# Nanobody recognition of a cytoplasmic protein from Oceanospirillaceae

Target, a cytoplasmic protein from Oceanospirillaceae (possibly one domain of it): MQIDDAPDEGVIAIPYERLDKATLDAIAEDFVTREGTDYGDVEYSLQDKIAQVIEQLRRGEATLLYDPVQQTCHIQLTATLRQFGWQP

Starting nanobody, numbered sequentially like the target: QVQLQESGGGLVQAGGSLRLSCAASGRTSSINIMGWFRQAPGKEREFVAAIIRKGDFTYDADSVKGRFAISRDNAKNTVYLQMNSLKPEDTAVYYCAAISGGRPLDTEEQADYWGQGTQVTVSS

A model of the two together, with the target as the first chain:
């Protein structure tokens, strides 16, 4: 997790269920590979890690965001969003 | 305050096309997402499509994927719903909706503003 992952003004939550699976999986893969969230878990495949992120989205532990300035989607842990005071 | 006004509804034969418009007026600079819901007789209001005001990111319901396209006109705070390959089950009152916060537009409880609705009737 990067220190500057605080949500910018104007980021907007996206209902992950409305994205096609290929797009959602790509966003989740970027999250898994960039952040190294499961460094101690060498037995999980990339596909398993992606599934875990999707499950976190389902449980509300992660949130899918759109950044209109960069025109990108990214995933952020919901607790991190709340820590910075962002509320949808 | 924000006011939303739909137009473009009407009667169309199955397989046809129709374009809906929603013009926003008032304090529109605070609107982050605009979109469409629809309500068929005896059914609950359901999500159709949304567009984020900046960056033109869109998402839509599975039932309309590939047939409907949402878009906007920056100059007029207007969003459009292009409806192609229309089916009788698309018959409904179509409502424009908007949100000024960071919430997704996916359920009717999330919307801050609503239009009055426009009837679309698809005959077989």
């Amino acid at each position: 997790m990067q220190i500057d992952d605080a949500p910018d003004e104007g980021v907007i939550a996206i209902p992950y269920e409305r994205l096609d699976k290929a797009t959602l999986d790509a966003i989740a893969e970027d999250f898994v590979t960039r952040e190294g969230t499961d460094y101690g878990d060498v037995e999980y495949s990339l596909q398993d890690k992606i599934a875990q992120v999707i499950e976190q989205l389902r449980r509300g532990e992660a949130t899918l965001l759109y950044d209109p300035v960069q025109q990108t989607c990214h995933i952020q842990l919901t607790a991190t969003l709340r820590q910075f005071g962002w509320q949808p | 305050q924000v006011q939303l006004q739909e137009s473009g509804g009407g009667l169309v034969q199955a397989g046809g096309s129709l374009r809906l418009s929603c013009a926003a007026s008032g304090r529109t600079s605070s609107i982050n997402i605009m979109g469409w819901f629809r309500q068929a007789p005896g059914k609950e209001r359901e999500f159709v499509a949304a567009i984020i005001r900046k960056g033109d990111f869109t998402y839509d319901a599975d039932s309309v994927k590939g047939r409907f396209a949402i878009s906007r006109d920056n100059a007029k705070n207007t969003v459009y719903l292009q409806m192609n390959s229309l089916k009788p089950e698309d018959t409904a009152v179509y409502y424009c909706a908007a949100i000024s916060g960071g919430r997704p537009l996916d359920t009717e409880e999330q919307a801050d503003y609503w239009g009055q609705g426009t009837q679309v009737t698809v005959s077989s």

All structures and binding effects described here were computed, and none was confirmed by experiment.

## 1. G102R and P104I

Changing the nanobody's CDR3 with G102R and P104I brought a large predicted loss against the starting design, which remained the parent. Gly102 had formed a backbone-to-backbone hydrogen bond with target Ala13, while Pro104 lay against target Ala13, Ile14 and Pro15. The mutant could not be placed reliably. Losing a flexible glycine or a rigid proline could each have reshaped the loop.

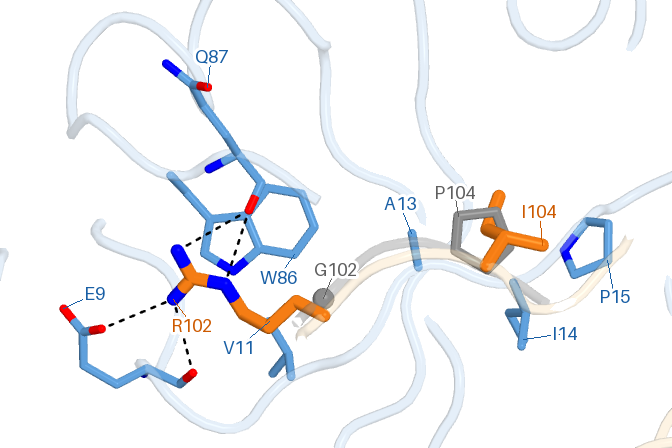
G102R and P104I near target Ala13, Ile14 and Pro15, with old side chains gray, new ones orange and target residues blue. In every panel, a dashed line is a polar contact in that particular model; some don't hold up in repeat predictions, and the text doesn't count them.

## 2. S100T and G102R

With S100T and G102R in CDR3, computed binding went up. Arg102 kept the backbone bond to target Ala13, added a hydrogen bond to the backbone of target Glu9, and rested against that residue, Trp86 and Pro88. Neither serine nor threonine at 100 made a lasting contact. Arginine's long reach plausibly explained the gain, though it was not tested alone, and its acceptance here implicated P104I in the first mutant. Both changes entered the parent.

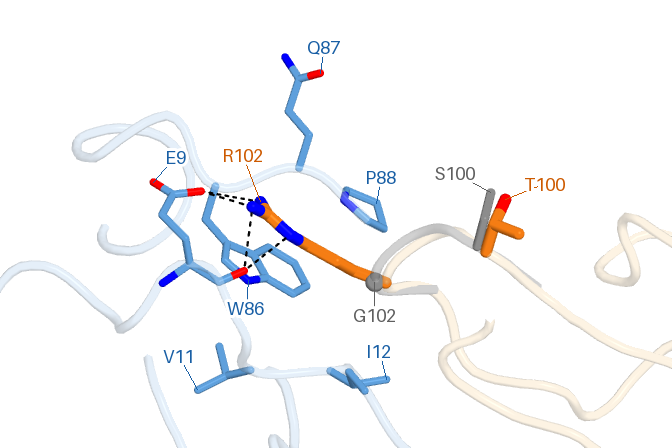
S100T and G102R with target Glu9, Trp86 and Pro88.

## 3. F57I and Y59K

The CDR2 changes F57I and Y59K were predicted to destabilize the complex and were dropped. Phe57 had covered target Ile14, Leu19, Tyr66 and Cys73, and Tyr59 had covered target Ile14, Pro15 and Arg18. The mutant docked differently: Ile57 met target Val11, Phe84 and Trp86, while Lys59 touched target Phe84 and hydrogen-bonded to the Gln83 backbone. The aromatic pair had probably helped fix the original orientation.

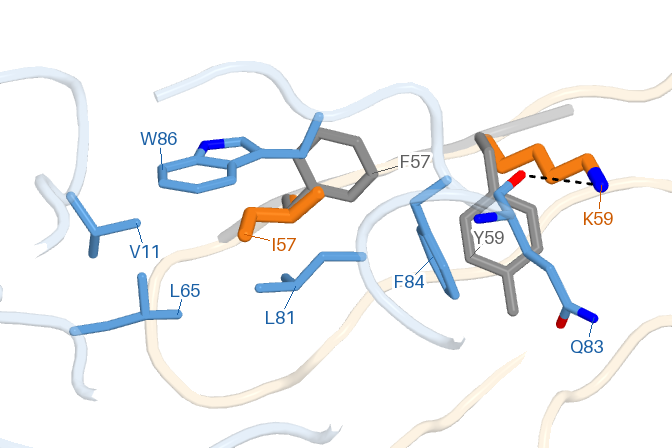
F57I and Y59K near target Val11, Gln83, Phe84 and Trp86, with the parent superimposed on the mutant's pose.

## 4. K54R

K54R, in CDR2, left computed binding essentially unchanged and was not adopted. Like lysine, arginine leaned on target Pro68, and it also formed a salt bridge with target Glu9. Such pairs often contribute little when water competes for the charges, which may have applied here.

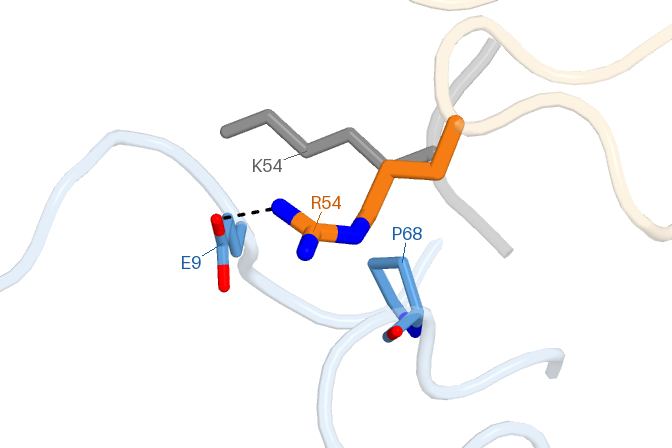
K54R with target Glu9 and Pro68.

## 5. I52T and L105F

Pairing I52T in CDR2 with L105F in CDR3 sent computed binding sharply down, so the parent stood. Ile52 had rested on target Tyr66, whereas Leu105 had no consistent partner on the target. No dependable pose emerged. A hydroxyl may have suited the hydrophobic site poorly, or the phenyl ring may have disturbed CDR3.

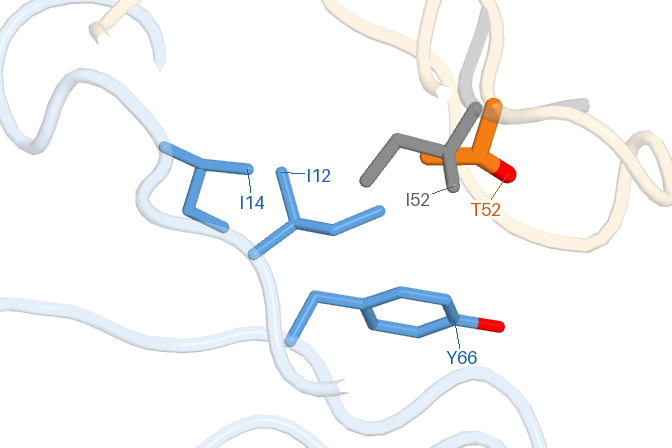
I52T near target Ile12, Ile14 and Tyr66, with the mutant superimposed on the parent's pose.

## 6. I52V and D56G

I52V and D56G, both in CDR2, produced a predicted gain. Val52, although smaller than isoleucine, contacted target Ile12 as well as Tyr66. Position 56 only grazed target Tyr66 before and after. A shorter hydrophobic side chain and a more flexible backbone may have let the loop settle closer, but their contributions could not be separated. This mutant became the parent.

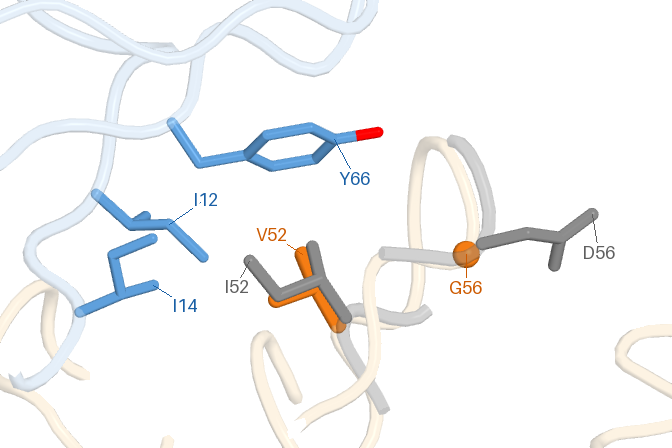
I52V and D56G with target Ile12, Ile14 and Tyr66.

## 7. V52M and P104W

V52M in CDR2 together with P104W in CDR3 was predicted to destabilize the complex severely, and neither was kept. Val52 had fitted against target Ile12 and Tyr66, and Pro104 against target Ala13, Ile14 and Pro15. The mutant's position was uncertain. Both replacements were larger, suggesting crowding at one or both sites.

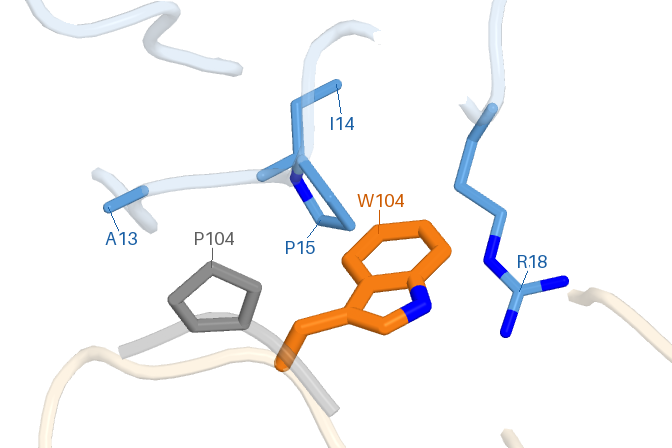
P104W with target Ala13, Ile14, Pro15 and Arg18.

## 8. K54R

On the updated parent, K54R again made no appreciable difference to computed binding, and lysine stayed. This CDR2 arginine preserved the contact with target Pro68 but formed no salt bridge to target Glu9. The earlier bridge thus appeared incidental.

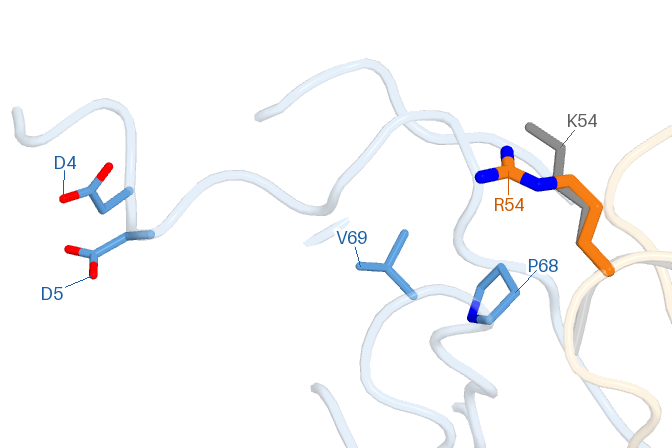
K54R with target Asp4, Asp5, Pro68 and Val69.

## 9. I33T

The single CDR1 change I33T was predicted to stabilize the complex and was carried forward. Ile33 had pressed against target Ile12, which Thr33 merely brushed. Threonine retained the branched shape with less bulk and may have eased a tight fit, although the contacts alone did not account for the gain.

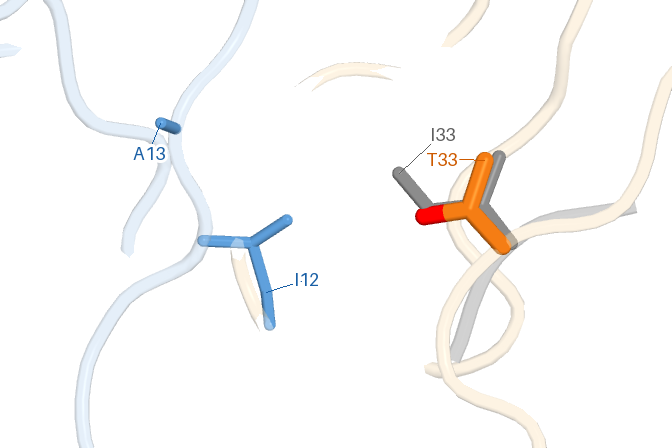
I33T with target Ile12 and Ala13.

## 10. Y59V and G101L

A large predicted loss followed Y59V in CDR2 and G101L in CDR3, leaving the parent in place. Tyr59 had spanned target Ile14, Pro15 and Arg18, while Gly101 had scarcely reached target Pro88. No reliable arrangement was found for the mutant. Valine was probably too short to replace the ring, and leucine may also have constrained CDR3.

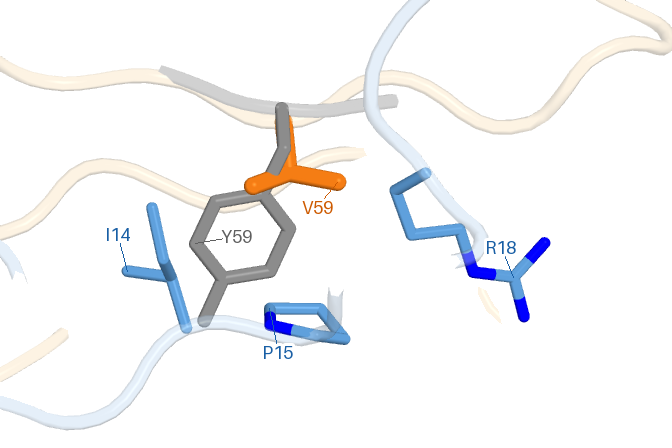
Y59V near target Ile14, Pro15 and Arg18, with the mutant superimposed on the parent's pose.

## 11. V52L and Q110R

Computed binding went down with V52L in CDR2 and Q110R in CDR3, and both were discarded. Leu52 kept valine's contacts with target Ile12 and Tyr66 and added Ile14. Position 110 had no persistent contact in either form. The extra packing did not explain the loss, which may have reflected leucine's shape or an indirect effect of the new charge.

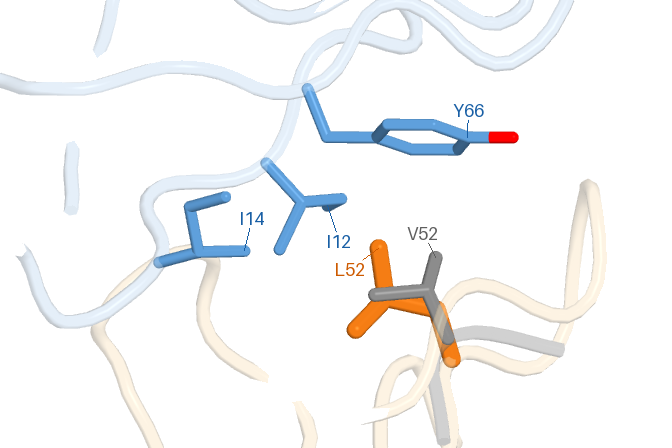
V52L with target Ile12, Ile14 and Tyr66.

## 12. V52I and Y59L

The CDR2 changes V52I and Y59L lowered computed binding steeply and were not retained. Ile52 touched target Ile12 and Tyr66 as valine had, but Leu59 held target Pro15 and Arg18 without reaching Ile14. Elsewhere, the nanobody's Gly55 lost its backbone hydrogen bond to target Gln71, and Arg102 let go of target Ile12 and the Glu9 backbone. Since earlier parents had accommodated Ile52, the missing tyrosine was the likelier cause.

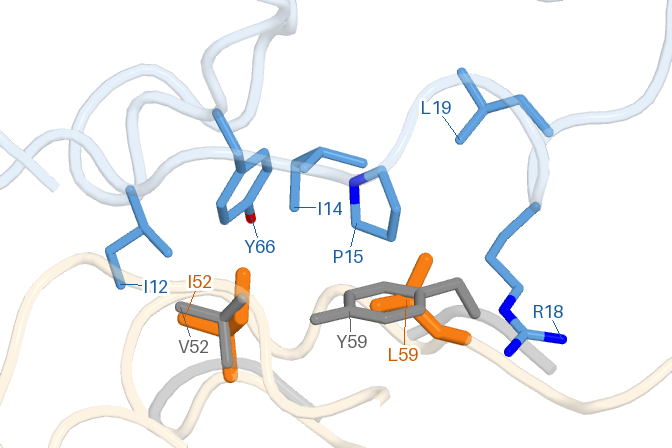
V52I and Y59L with target Ile12, Ile14, Pro15, Arg18 and Tyr66.

## 13. K54R and G55D

Combining K54R and G55D in CDR2 gave a predicted loss, so the parent was kept. Arg54 touched target Val69 in addition to Pro68. Gly55 had hydrogen-bonded through its backbone to target Tyr66 and Gln71; Asp55 bonded to the same partners and lay against Tyr66 and Pro68. However, the nanobody's Phe57 lost touch with target Leu19 and Cys73. K54R alone had been neutral, suggesting that the added side chain at 55 shifted the loop.

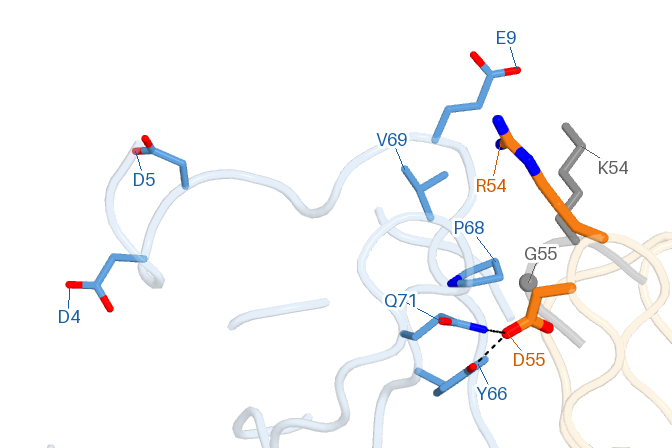
K54R and G55D with target Tyr66, Pro68, Val69 and Gln71.

## 14. G55V and P104L

G55V in CDR2 and P104L in CDR3 were predicted to destabilize the complex greatly, and both were set aside. The parent's Gly55 backbone bonds to target Tyr66 and Gln71, and its Pro104 packing along target Ala13 to Pro15, gave way to an unresolved pose. Valine disfavors many conformations open to glycine, and leucine lacks proline's restraining ring, so either could have distorted its loop.

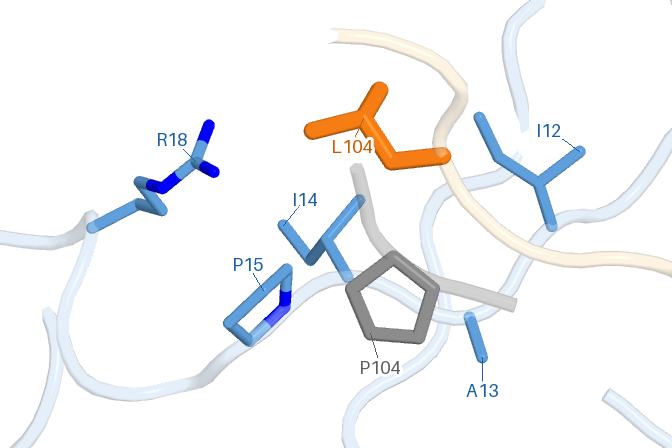
P104L with target Ala13, Ile14 and Pro15.

## 15. G101A and R103L

With G101A and R103L in CDR3, computed binding held about level, and the parent was unchanged. Ala101 skimmed target Pro88 as glycine had, and Leu103 took over arginine's packing on that proline, suggesting that the charge was dispensable. New hydrogen bonds joined the nanobody's Arg102 to the backbone of target Val11, and its Asp106 backbone to target Arg18, while its Asn32 lost contact with target Ile12.

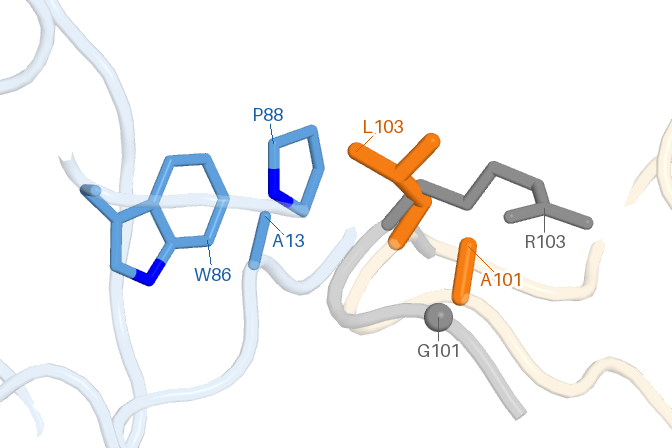
G101A and R103L with target Ala13, Trp86 and Pro88.

## 16. T33E and K54D

Computed binding fell heavily with T33E in CDR1 and K54D in CDR2, and neither went forward. Glu33 pressed on target Ile12, which threonine had only brushed. Asp54 kept the contact with target Pro68, packed against Tyr66 and hydrogen-bonded to Tyr66 and Gln71, but the nanobody's Gly55 backbone lost those same partners. That exchange may have been costly, as may placing carboxylates beside hydrophobic Ile12 and near the target's acidic Asp5 and Glu9.

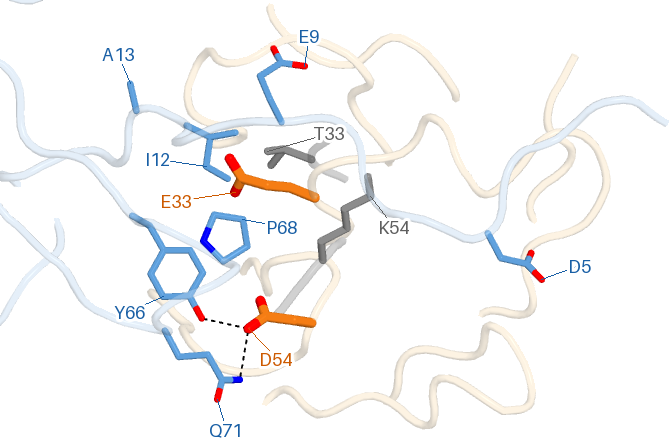
T33E and K54D with target Asp5, Glu9, Ile12, Tyr66, Pro68 and Gln71.

## 17. G55N and Y59I

G55N and Y59I, both in CDR2, caused a large predicted loss and were rejected. Gly55 had linked the loop to target Tyr66 and Gln71, and Tyr59 had covered target Ile14, Pro15 and Arg18. The mutant had no well-defined pose. Asparagine can often adopt glycine-like conformations, but its side chain or the loss of the ring may have spoiled the fit.

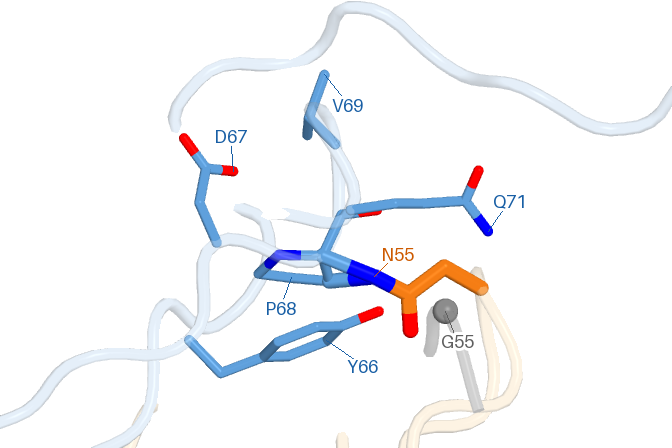
G55N with target Tyr66, Pro68 and Gln71.

## 18. Y59M

Y59M alone, in CDR2, was predicted to destabilize the complex strongly, and tyrosine was retained. Like leucine before it, methionine contacted target Pro15 and Arg18 but missed Ile14. This isolated the importance of Tyr59 and suggested that a flexible hydrophobic chain could not replace its broad, flat ring.

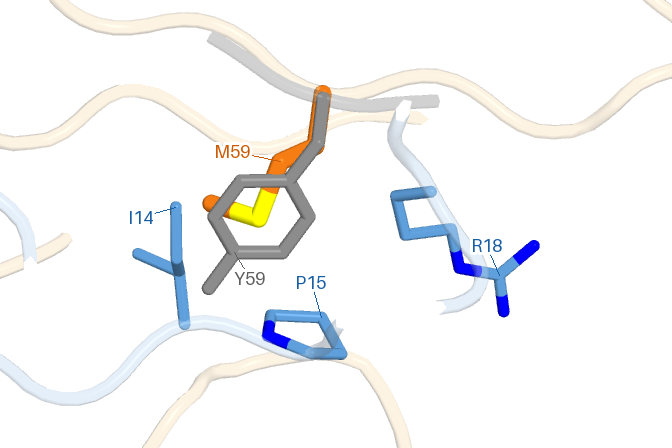
Y59M with target Ile14, Pro15 and Arg18.

## The final design

The best design was mutant 9, which carried I33T, I52V, D56G, S100T and G102R. It showed a large predicted gain over the start, with a confidently modelled interface.

Final sequence: QVQLQESGGGLVQAGGSLRLSCAASGRTSSINTMGWFRQAPGKEREFVAAIVRKGGFTYDADSVKGRFAISRDNAKNTVYLQMNSLKPEDTAVYYCAAITGRRPLDTEEQADYWGQGTQVTVSS

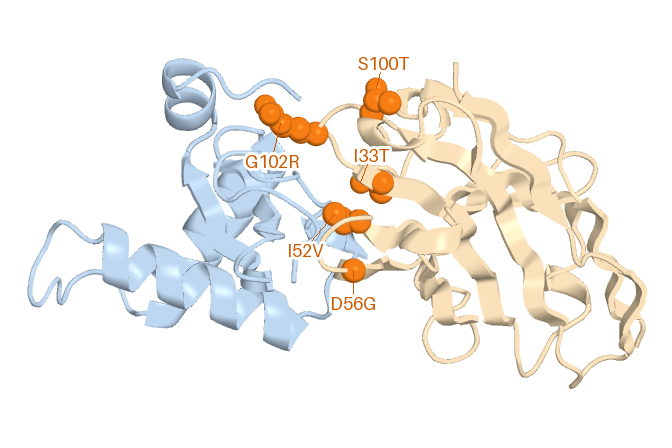
The final complex, with the target pale blue, the nanobody pale orange and side chains that differ from the start as orange spheres.

## What the target wants from a binder

The predictions favored aromatic cover for the hydrophobic surface around target Ile14. The nanobody's Tyr59, spanning that residue, Pro15 and Arg18, had the clearest support. Phe57, extending to target Leu19, Tyr66 and Cys73, was replaced only together with Tyr59. Nearby, the best design used compact side chains: Val52 against target Ile12 and Tyr66, and Thr33 at the edge of Ile12. Its CDR2 was flexible, with Gly56 following a Gly55 whose backbone bonded to target Tyr66 and Gln71.

In CDR3, the predictions favored Pro104 against target Ala13 to Pro15, and a long Arg102 reaching target Glu9, Trp86 and Pro88 while keeping its backbone bond to Ala13. The salt bridge from Asp106 and the packing from framework Phe47, both to target Arg18, were present but untested. Position 54 accepted lysine or arginine, and position 103 accepted leucine alongside Ala101.

The predictions argued against replacing Tyr59 and, on evidence from paired changes only, against replacing Pro104, adding a side chain at 55, enlarging Val52 or placing acids at 33 and 54. Extra contacts did not reliably raise computed binding, and preserving the existing fit appeared to matter more.